The starting design is a 124-residue nanobody that sits against a cupin type-2 domain-containing protein, touching it with all three complementarity-determining regions (CDRs). Every structure and binding effect described here is computed, not measured.

Target sequence: MKIKRNGSDPSAKGPADYFTGTVRIDAPFQGTIPAQVSGATVTFEPGARTAWHTHPLGQTLIVLSGSGRAQREGGAVEEIRAGDIIWFEPGEKHWHGASATTAMTHIAIAEALDGKVVDWMEKVTDEQYRG

Starting nanobody: QVKLEESGGGSVQTGGSLRLTCAASGRTFNTYAMGWFRQAPGKEREFVSGISSSGDYTGYADSVKGRFTISRDNAKNTVDLQMNSLKPEDTAIYYCAARGWPSNRDDPRGYAYWGQGTQVTVSS

The predicted pose of the binder on its target:
């Protein structure tokens, strides 16, 4: 049994290439062989969000606090709230982030396929963000 | 704070070997996936090798596969890069880095903590 103690690692800033606005990344974890699962706790300030992206084996979000927004390519922008579980299918182009007025924190969980976890794409414009 | 220090760099002739060591400080070293990157003069920083937090999964750039071996010792808080059959093209500053969140093994933008670098020079 391994425990990741919250606060035992310095917070990391999400890179500007992959995010709009301020994003903090905390408590990263990784499974052991044969599992290739990994995750982290991600906090978005109001209006902050990911770029469009896909995951070769999908992604699961577990919203811990606040209110957020998510969208798959071709779909409507959907509200996500604390307690919600969101999963994106493998190859499904999507983005997620906080609402315009409230911060949001979620756990993100994904699996690596041959060392690849994510394909980052273009930034989400303000028009796309508003939906 | 995670602090990383590389050692073991230097000059060798073509065909020689070097072993780089990255010493890490911090209570949670065994929770970080780690990588080695390098930057030659006038070139972009490039991925060399990566290793999962447990050490069970490793990856290598095509240019070093079969010649370089990454390993880690979580009891000693170290990551090593054994470099064999060195070529002049391997001349670069080598950086140790810790992955800040789940990201592609070869993507430097997913690495939150970086060492100062150690010079490797391979002469003809």
């Amino acid at each position: 049994m391994k425990i990741k103690r919250n606060g035992s690692d310095p917070s990391a800033k999400g890179p500007a290439d992959y995010f709009t606005g301020t994003v903090r990344i905390d408590a990263p974890f990784q499974g052991t062989i044969p599992a290739q699962v990994s995750g982290a706790t991600v906090t978005f300030e109001p209006g902050a969000r990911t770029a469009w992206h896909t995951h070769p084996l999908g992604q699961t979000l577990i919203v811990l606090s606040g209110s957020g927004r998510a969208q798959r390519e071709g779909g409507a922008v959907e509200e996500i709230r604390a307690g919600d579980i969101i999963w994106f299918e493998p190859g499904e182009k999507h983005w997620h982030g906080a609402s315009a007025t409230t911060a949001m924190t979620h756990i993100a969980i994904a699996e690596a396929l041959d060392g690849k976890v994510v394909d980052w794409m273009e930034k989400v414009t303000d028009e796309q963000y508003r939906g | 704070q995670v602090k990383l220090e590389e050692s073991g760099g230097g000059s060798v002739q073509t065909g020689g070997s070097l072993r780089l060591t990255c010493a890490a400080s911090g209570r949670t070293f065994n929770t970080y996936a780690m990588g080695w990157f390098r930057q030659a003069p006038g070139k972009e920083r490039e991925f060399v090798s990566g290793i999962s937090s447990s050490g069970d999964y490793t990856g290598y750039a095509d240019s070093v596969k079969g010649r370089f071996t990454i390993s880690r010792d979580n009891a000693k808080n170290t990551v090593d890069l054994q470099m064999n059959s060195l070529k002049p093209e391997d001349t670069a500053i080598y950086y140790c880095a810790a992955r800040g969140w789940p990201s592609n093994r070869d993507d430097p933008r997913g690495y939150a903590y970086w060492g100062q670098g150690t010079q490797v020079t391979v002469s003809s």

Numbering is sequential along each chain and follows no antibody scheme. In CDR1, Thr28 and Tyr32 hydrogen-bond to target Asp9. In CDR2, Tyr57 lies along the target loop from Ile33 to Gln36. CDR3 spreads more widely: Trp101 rests on target Ala12, Pro15 and Ile25, Pro102 covers target Ser38 and Gly39, Asn104 bonds to the backbone of target Val117 and Val118, and Arg109 meets a short target helix at Asp17 and Tyr18. This design is the initial baseline, and each candidate is built from and compared with the current baseline.

Candidate 1 makes the CDR3 edits P102W, R105N and R109F, and scores far below the baseline. It cannot be placed reliably, so only the old contacts offer clues. Phenylalanine cannot reproduce the salt bridge from Arg109 to target Asp17, and tryptophan may be too large for the spot where proline meets the target strand.

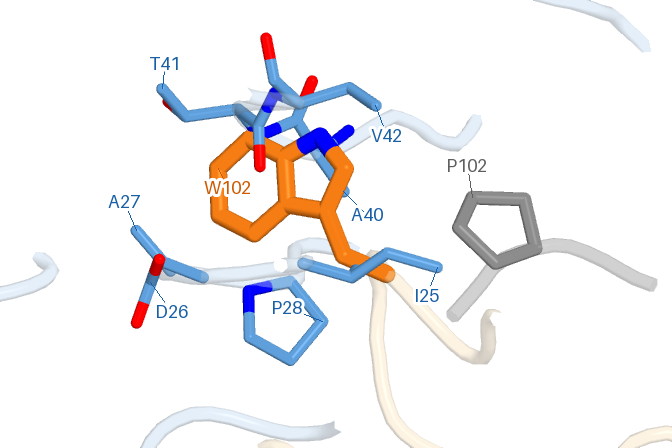
P102W is overlaid on the earlier pose near target Ile25, Pro28 and Ala40, with the old side chain gray, the new one orange and target residues blue. The close-ups each come from a single predicted structure, whose polar contacts are dashed; the discussion ignores those that don't recur across predictions.

Candidate 2 combines Y57F in CDR2 with D107M and Y113S in CDR3, and predicted affinity is much lower. No dependable pose emerges. All three original residues make hydrogen bonds: Tyr57 to the backbone of target Pro34 and Ala35, Asp107 to target Tyr18, and Tyr113 to the backbone of target Pro10. Disturbing these polar contacts together plausibly explains the loss.

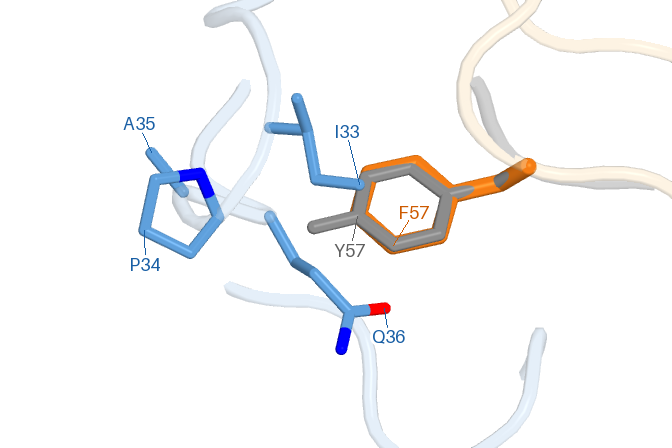
Y57F is superimposed on the earlier pose beside target Ile33 to Gln36.

Candidate 3, with T28I and Y32L in CDR1 and Y57H in CDR2, is predicted to boost binding. Both CDR1 positions give up their hydrogen bonds to target Asp9, but binder Thr31 leaves target Lys4 and takes over that role. The smaller, still polar ring of His57 stays against target Ile33 and bonds to the backbone of Gly31 and Ala35, while binder Pro102 gains contact with target Pro28. No single edit can be credited, and all three enter the baseline.

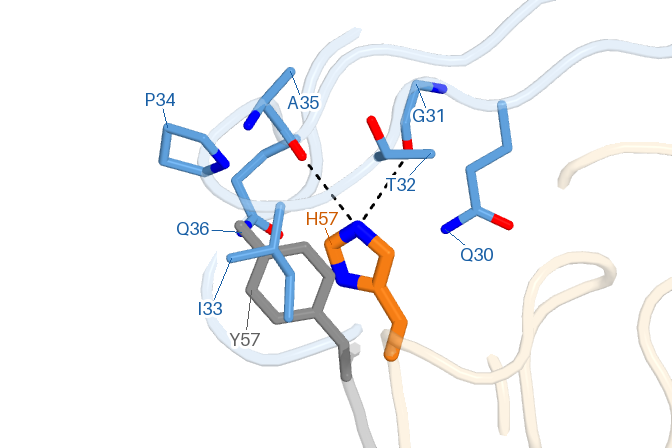
Y57H is shown against the target loop from Gln30 to Gln36.

Candidate 4 carries L32K, W101D and N104E, and is expected to be a far weaker binder. Its placement is uncertain. Aspartate puts a charge where Trp101 covers nonpolar target Pro15 and Ile25, and glutamate lacks the amide donor that Asn104 can offer the target backbone. Either change could be costly.

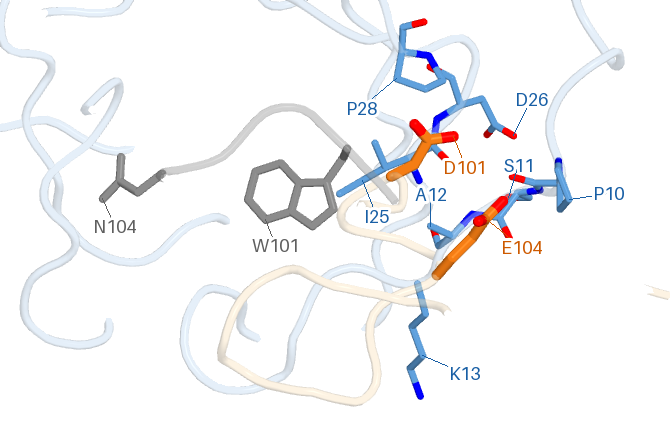
W101D and N104E are laid onto the earlier pose, with target Ala12, Ile25 and Pro28 drawn.

Candidate 5 introduces H57Y, G100L and R105D, and scores level with the baseline, which is retained. Tyr57 engages more of the target loop, and Leu100 in CDR3 reaches target Ala12. However, position 105 loses its backbone bond to target Gly115, and binder Arg109 loses its salt bridge. The gains and losses may cancel.

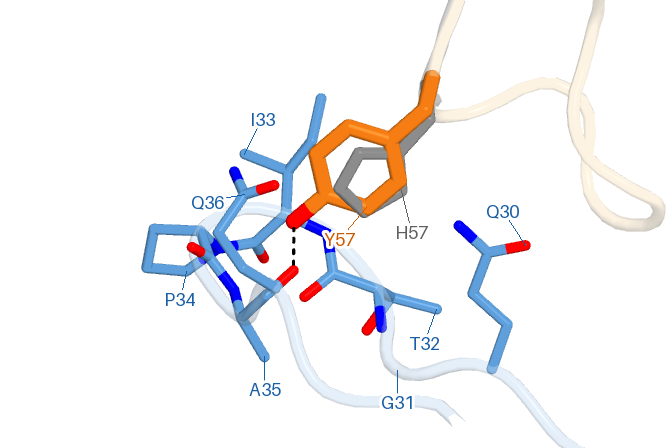
H57Y appears alongside target Thr32, Ile33, Pro34 and Ala35.

In candidate 6, I28T, H57Y and G100L leave predicted affinity essentially unchanged and are not adopted. Thr28 lies against target Asp9 and Pro10, Tyr57 bonds to target Gln36 and the adjacent backbone, and Leu100 again meets target Ala12. Binder Pro102 loses touch with target Pro28. Added contacts evidently need not improve the prediction.

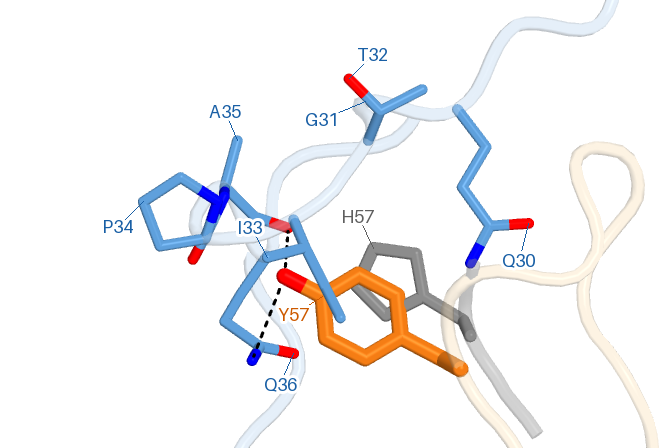
H57Y is viewed with the target segment spanning Gln30 to Gln36.

The edits of candidate 7, S54D in CDR2 with S103T and R109W in CDR3, are predicted to destabilize the complex severely. No reliable binding mode is found. Ser54 and Ser103 only graze the target in the baseline, so the likelier cause is exchanging Arg109, the charged partner of target Asp17, for a bulky neutral ring.

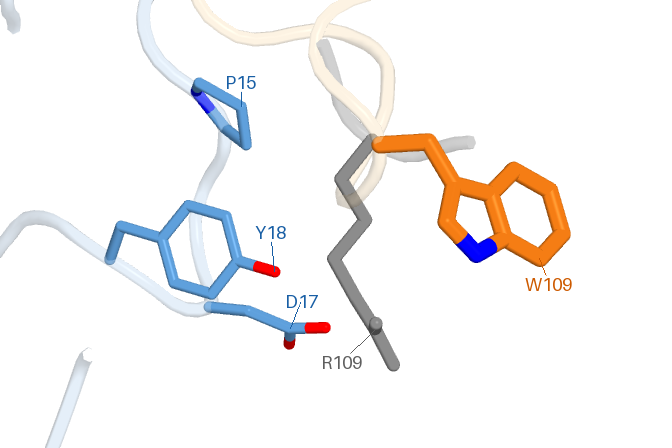
R109W is placed on the earlier pose near target Pro15, Asp17 and Tyr18.

Candidate 8 makes G100R, S103P and D107E, all in CDR3, and is expected to bind about as well as the baseline, which stays. Arg100 contacts target Ala12, Pro103 remains peripheral, and binder Arg105 gains a salt bridge to target Asp114. In possible compensation, Glu107 loses the bond to target Tyr18, and contacts made by binder Thr31, Trp101 and Pro102 also lapse.

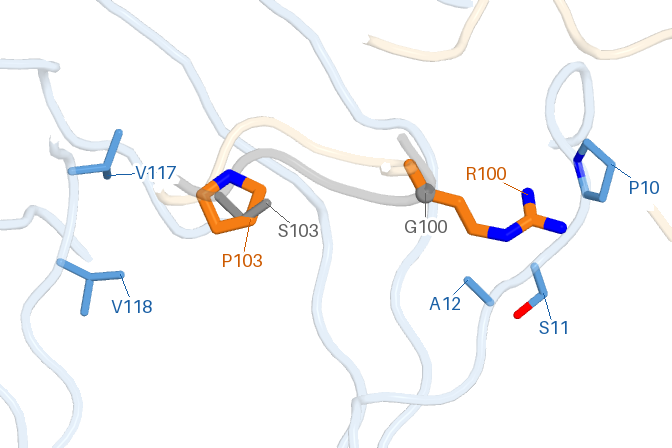
G100R and S103P are shown with target Ala12, Val117 and Val118.

With L32V, P102T and R109Y, candidate 9 has sharply lower predicted affinity. Its orientation is unresolved. An aromatic residue again removes the positive charge facing target Asp17, although replacing the proline that rests on target Pro28, Ser38 and Gly39 may contribute too.

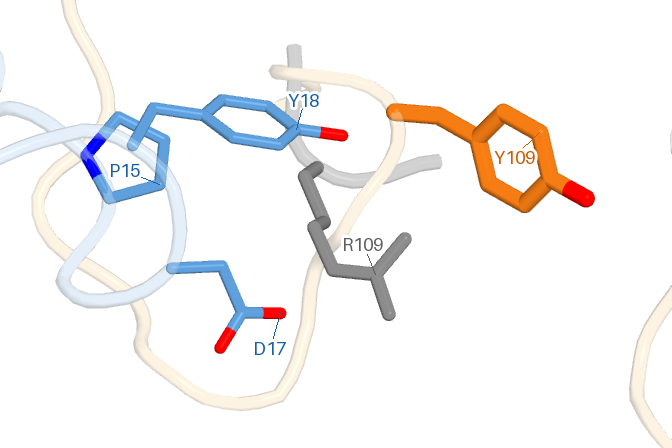
R109Y is overlaid on the earlier pose beside target Pro15, Asp17 and Tyr18.

Candidate 10 brings together I28R, P102L and N104T, and is predicted to diminish binding greatly. Its contacts cannot be assigned with confidence. Threonine is polar, but may be too short to make the bonds of Asn104 to the backbone of target Val117 and Val118. Leucine may also crowd the strand beneath position 102.

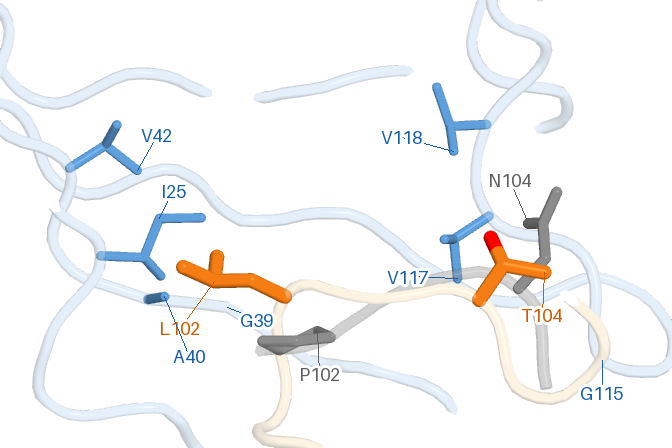
P102L and N104T are set on the earlier pose among target Gly39, Ala40, Val117 and Val118.

Candidate 11, bearing L32A, G100A and N104V, scores far below the baseline. It yields no trustworthy pose. Leu32 makes little contact, and position 100 has accepted residues larger than alanine. Suspicion therefore falls on Val104, whose side chain cannot hydrogen-bond to the target backbone.

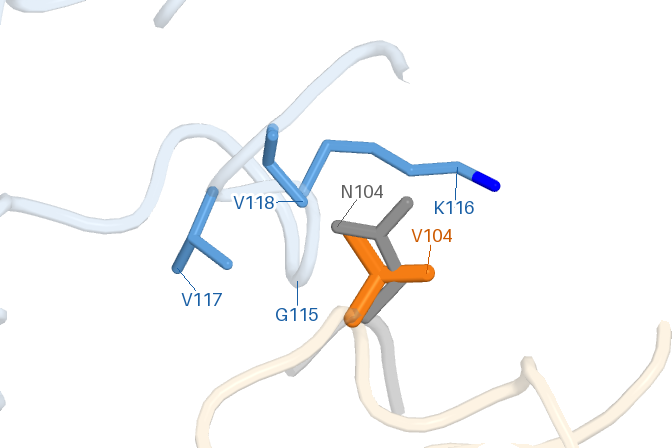
N104V is superimposed on the earlier pose next to target Gly115 to Val118.

Candidate 12 contains I28V, D56N and P102Q, and is expected to be a weaker binder. Val28 touches target Asp9, and Gln102 forms hydrogen bonds with target Ser38 but abandons the proline's packing. In CDR2, Asn56 loses the aspartate's contact with target Thr32 and its bond to the Ile33 backbone. The new bonds may not repay these losses and the cost of stripping water from glutamine.

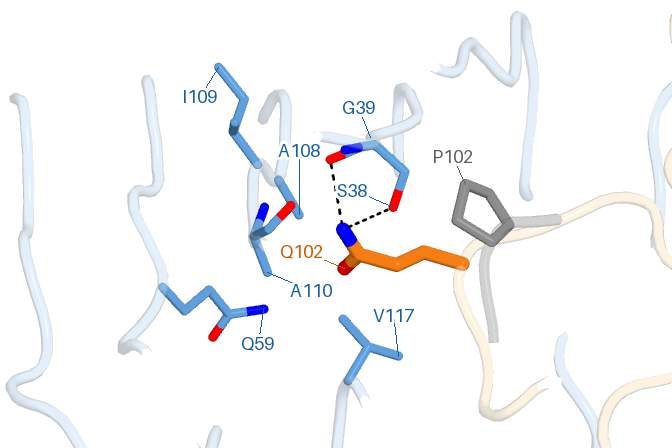
P102Q is drawn with target Ser38, Gly39 and Val117.

Candidate 13 makes S54A, G100L and S103G, and predicted affinity is higher. Leu100 rests on target Ala12, which glycine scarcely reaches, while positions 54 and 103 remain marginal contacts. Added nonpolar packing is a reasonable contributor, but G100L also appears in two neutral candidates, so the contacts do not fully explain the gain. This becomes the baseline.

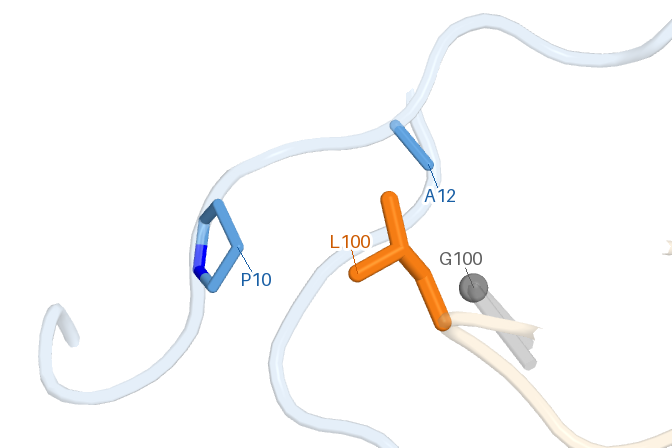
G100L is shown near target Pro10 and Ala12.

In candidate 14, A54L, P102T and D106E are predicted to diminish binding. Thr102 keeps contact with target Pro28 but trades Ser38 for Gly39, and binder His57 loses its packing against target Gln36. Leu54 only brushes the target, and CDR3 position 106 has no consistent contact before or after. These modest changes leave the cause unclear.

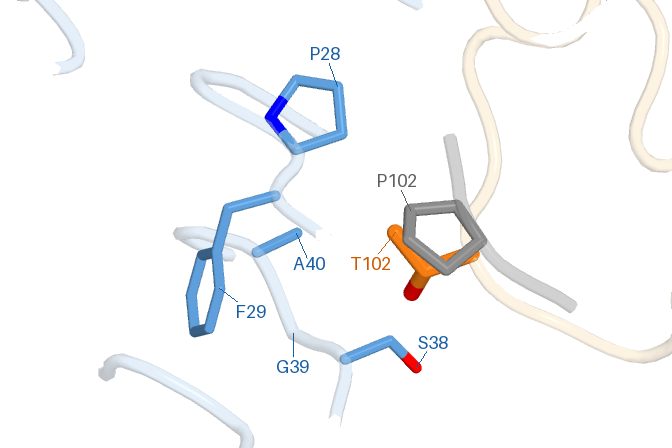
P102T appears with target Pro28, Ser38 and Gly39.

Candidate 15 carries I28T, P102G and G103S, and is predicted to stabilize the complex. The pose shifts: the Gly102 backbone bonds to target Trp120, and Ser103 settles against target Tyr18. Binder Trp101 leaves target Pro15 and Ile25 to bond with Ser38, and binder Leu100 takes up the Pro15 contact. Position 28 stays on target Pro10. Exchanging rigid proline for flexible glycine may allow CDR3 to reseat, though that edit is not tested alone. All three edits are carried forward.

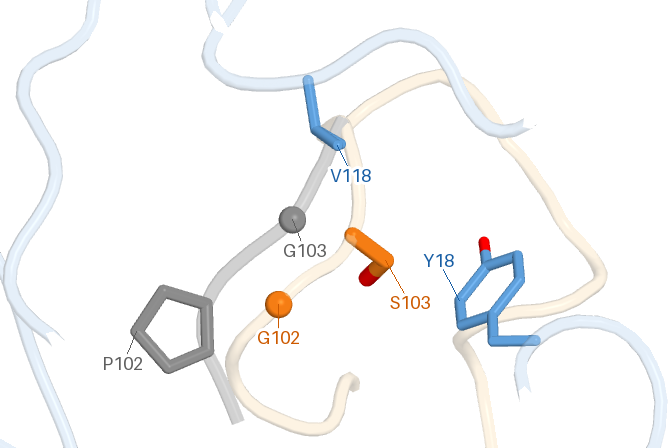
P102G and G103S are shown near target Tyr18 and Val118, with the old binder laid onto the new pose.

Candidate 16 alters CDR3 with L100I, R109F and G110L, and its predicted affinity is much lower. No convincing placement results. In this baseline Arg109 lies against target Asp17 and Tyr18 without a salt bridge, so loss of that bridge cannot be the explanation. Leucine may disrupt the backbone bond from Gly110 to target Tyr18, and the new side chains at 100 and 109 may fit poorly.

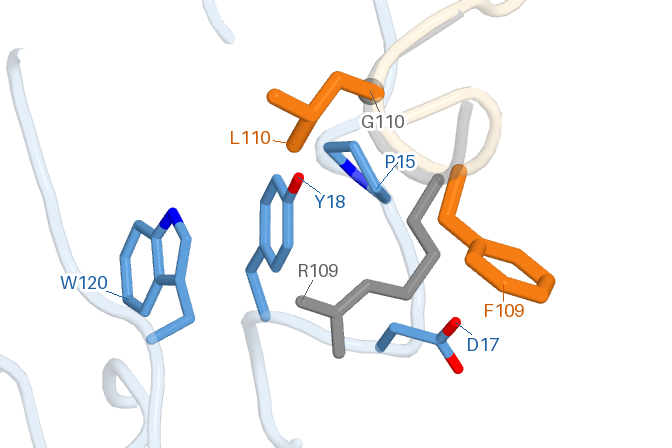
R109F and G110L are overlaid on the earlier pose near target Asp17, Tyr18 and Trp120.

Candidate 17, with L32Y, A54N and H57Y, scores above the baseline and replaces it. Asn54 bonds to the backbone of target Gly31, where alanine has no lasting contact. Tyr57 exchanges the histidine's bonds to target Gln30 and Gly31 for bonds to Gln36 and the Pro34 backbone, keeping the one to Ala35. Tyr32 only skims target Pro10, while binder Thr31 gains target Pro28. Because H57Y appears earlier in neutral candidates, any benefit from it may depend on the shifted pose or on Asn54 taking over the Gly31 bond.

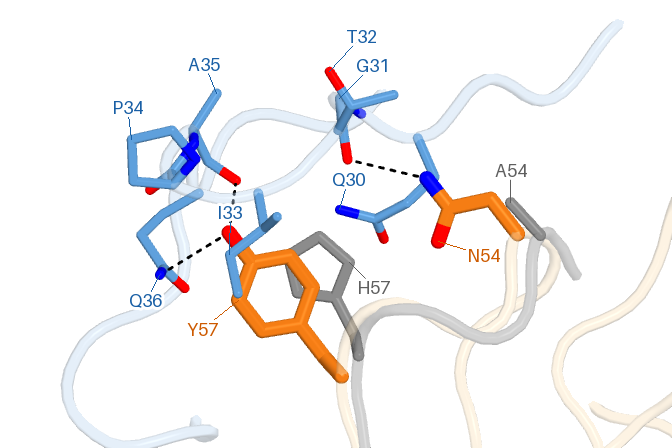
H57Y and A54N are shown along target Gln30 to Gln36.

Candidate 17 is the best design overall, with a confidently modelled interface and far higher predicted affinity than the start. After the reversions at positions 28, 32, 57 and 103, its only net edits are S54N, G100L and P102G.

Final nanobody: QVKLEESGGGSVQTGGSLRLTCAASGRTFNTYAMGWFRQAPGKEREFVSGISSNGDYTGYADSVKGRFTISRDNAKNTVDLQMNSLKPEDTAIYYCAARLWGSNRDDPRGYAYWGQGTQVTVSS

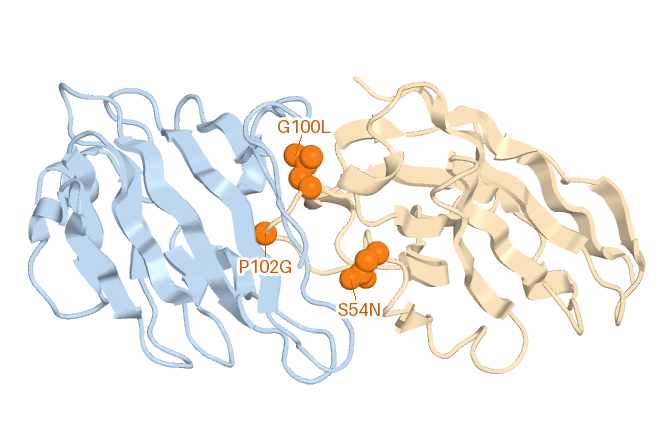
The whole final complex has the target in pale blue, the binder in pale orange and the side chains that differ from the start as orange spheres.

Against this target, the predictions favor a binder that pairs nonpolar packing with hydrogen bonds to exposed loop backbone. In CDR2, Asn54, Asp56 and a hydrogen-bonding ring at 57, tyrosine or histidine, suit the target loop from Gly31 to Gln36. In CDR3, the favored arrangement has leucine at 100 over target Ala12, Pro15 and Ile25, tryptophan at 101 on the target strand from Ser38 to Ala40, and glycine at 102. It also keeps Asn104 for the backbone of target Val117 and Val118, and Arg109 against target Asp17 and Tyr18. CDR1 positions 28 and 32 appear more tolerant, with Thr31 able to bond to target Asp9. Although edits are only assessed in combination, the predictions argue against aromatic residues at 109, replacement of Asn104, a charge at 101, and larger or branched side chains at 102.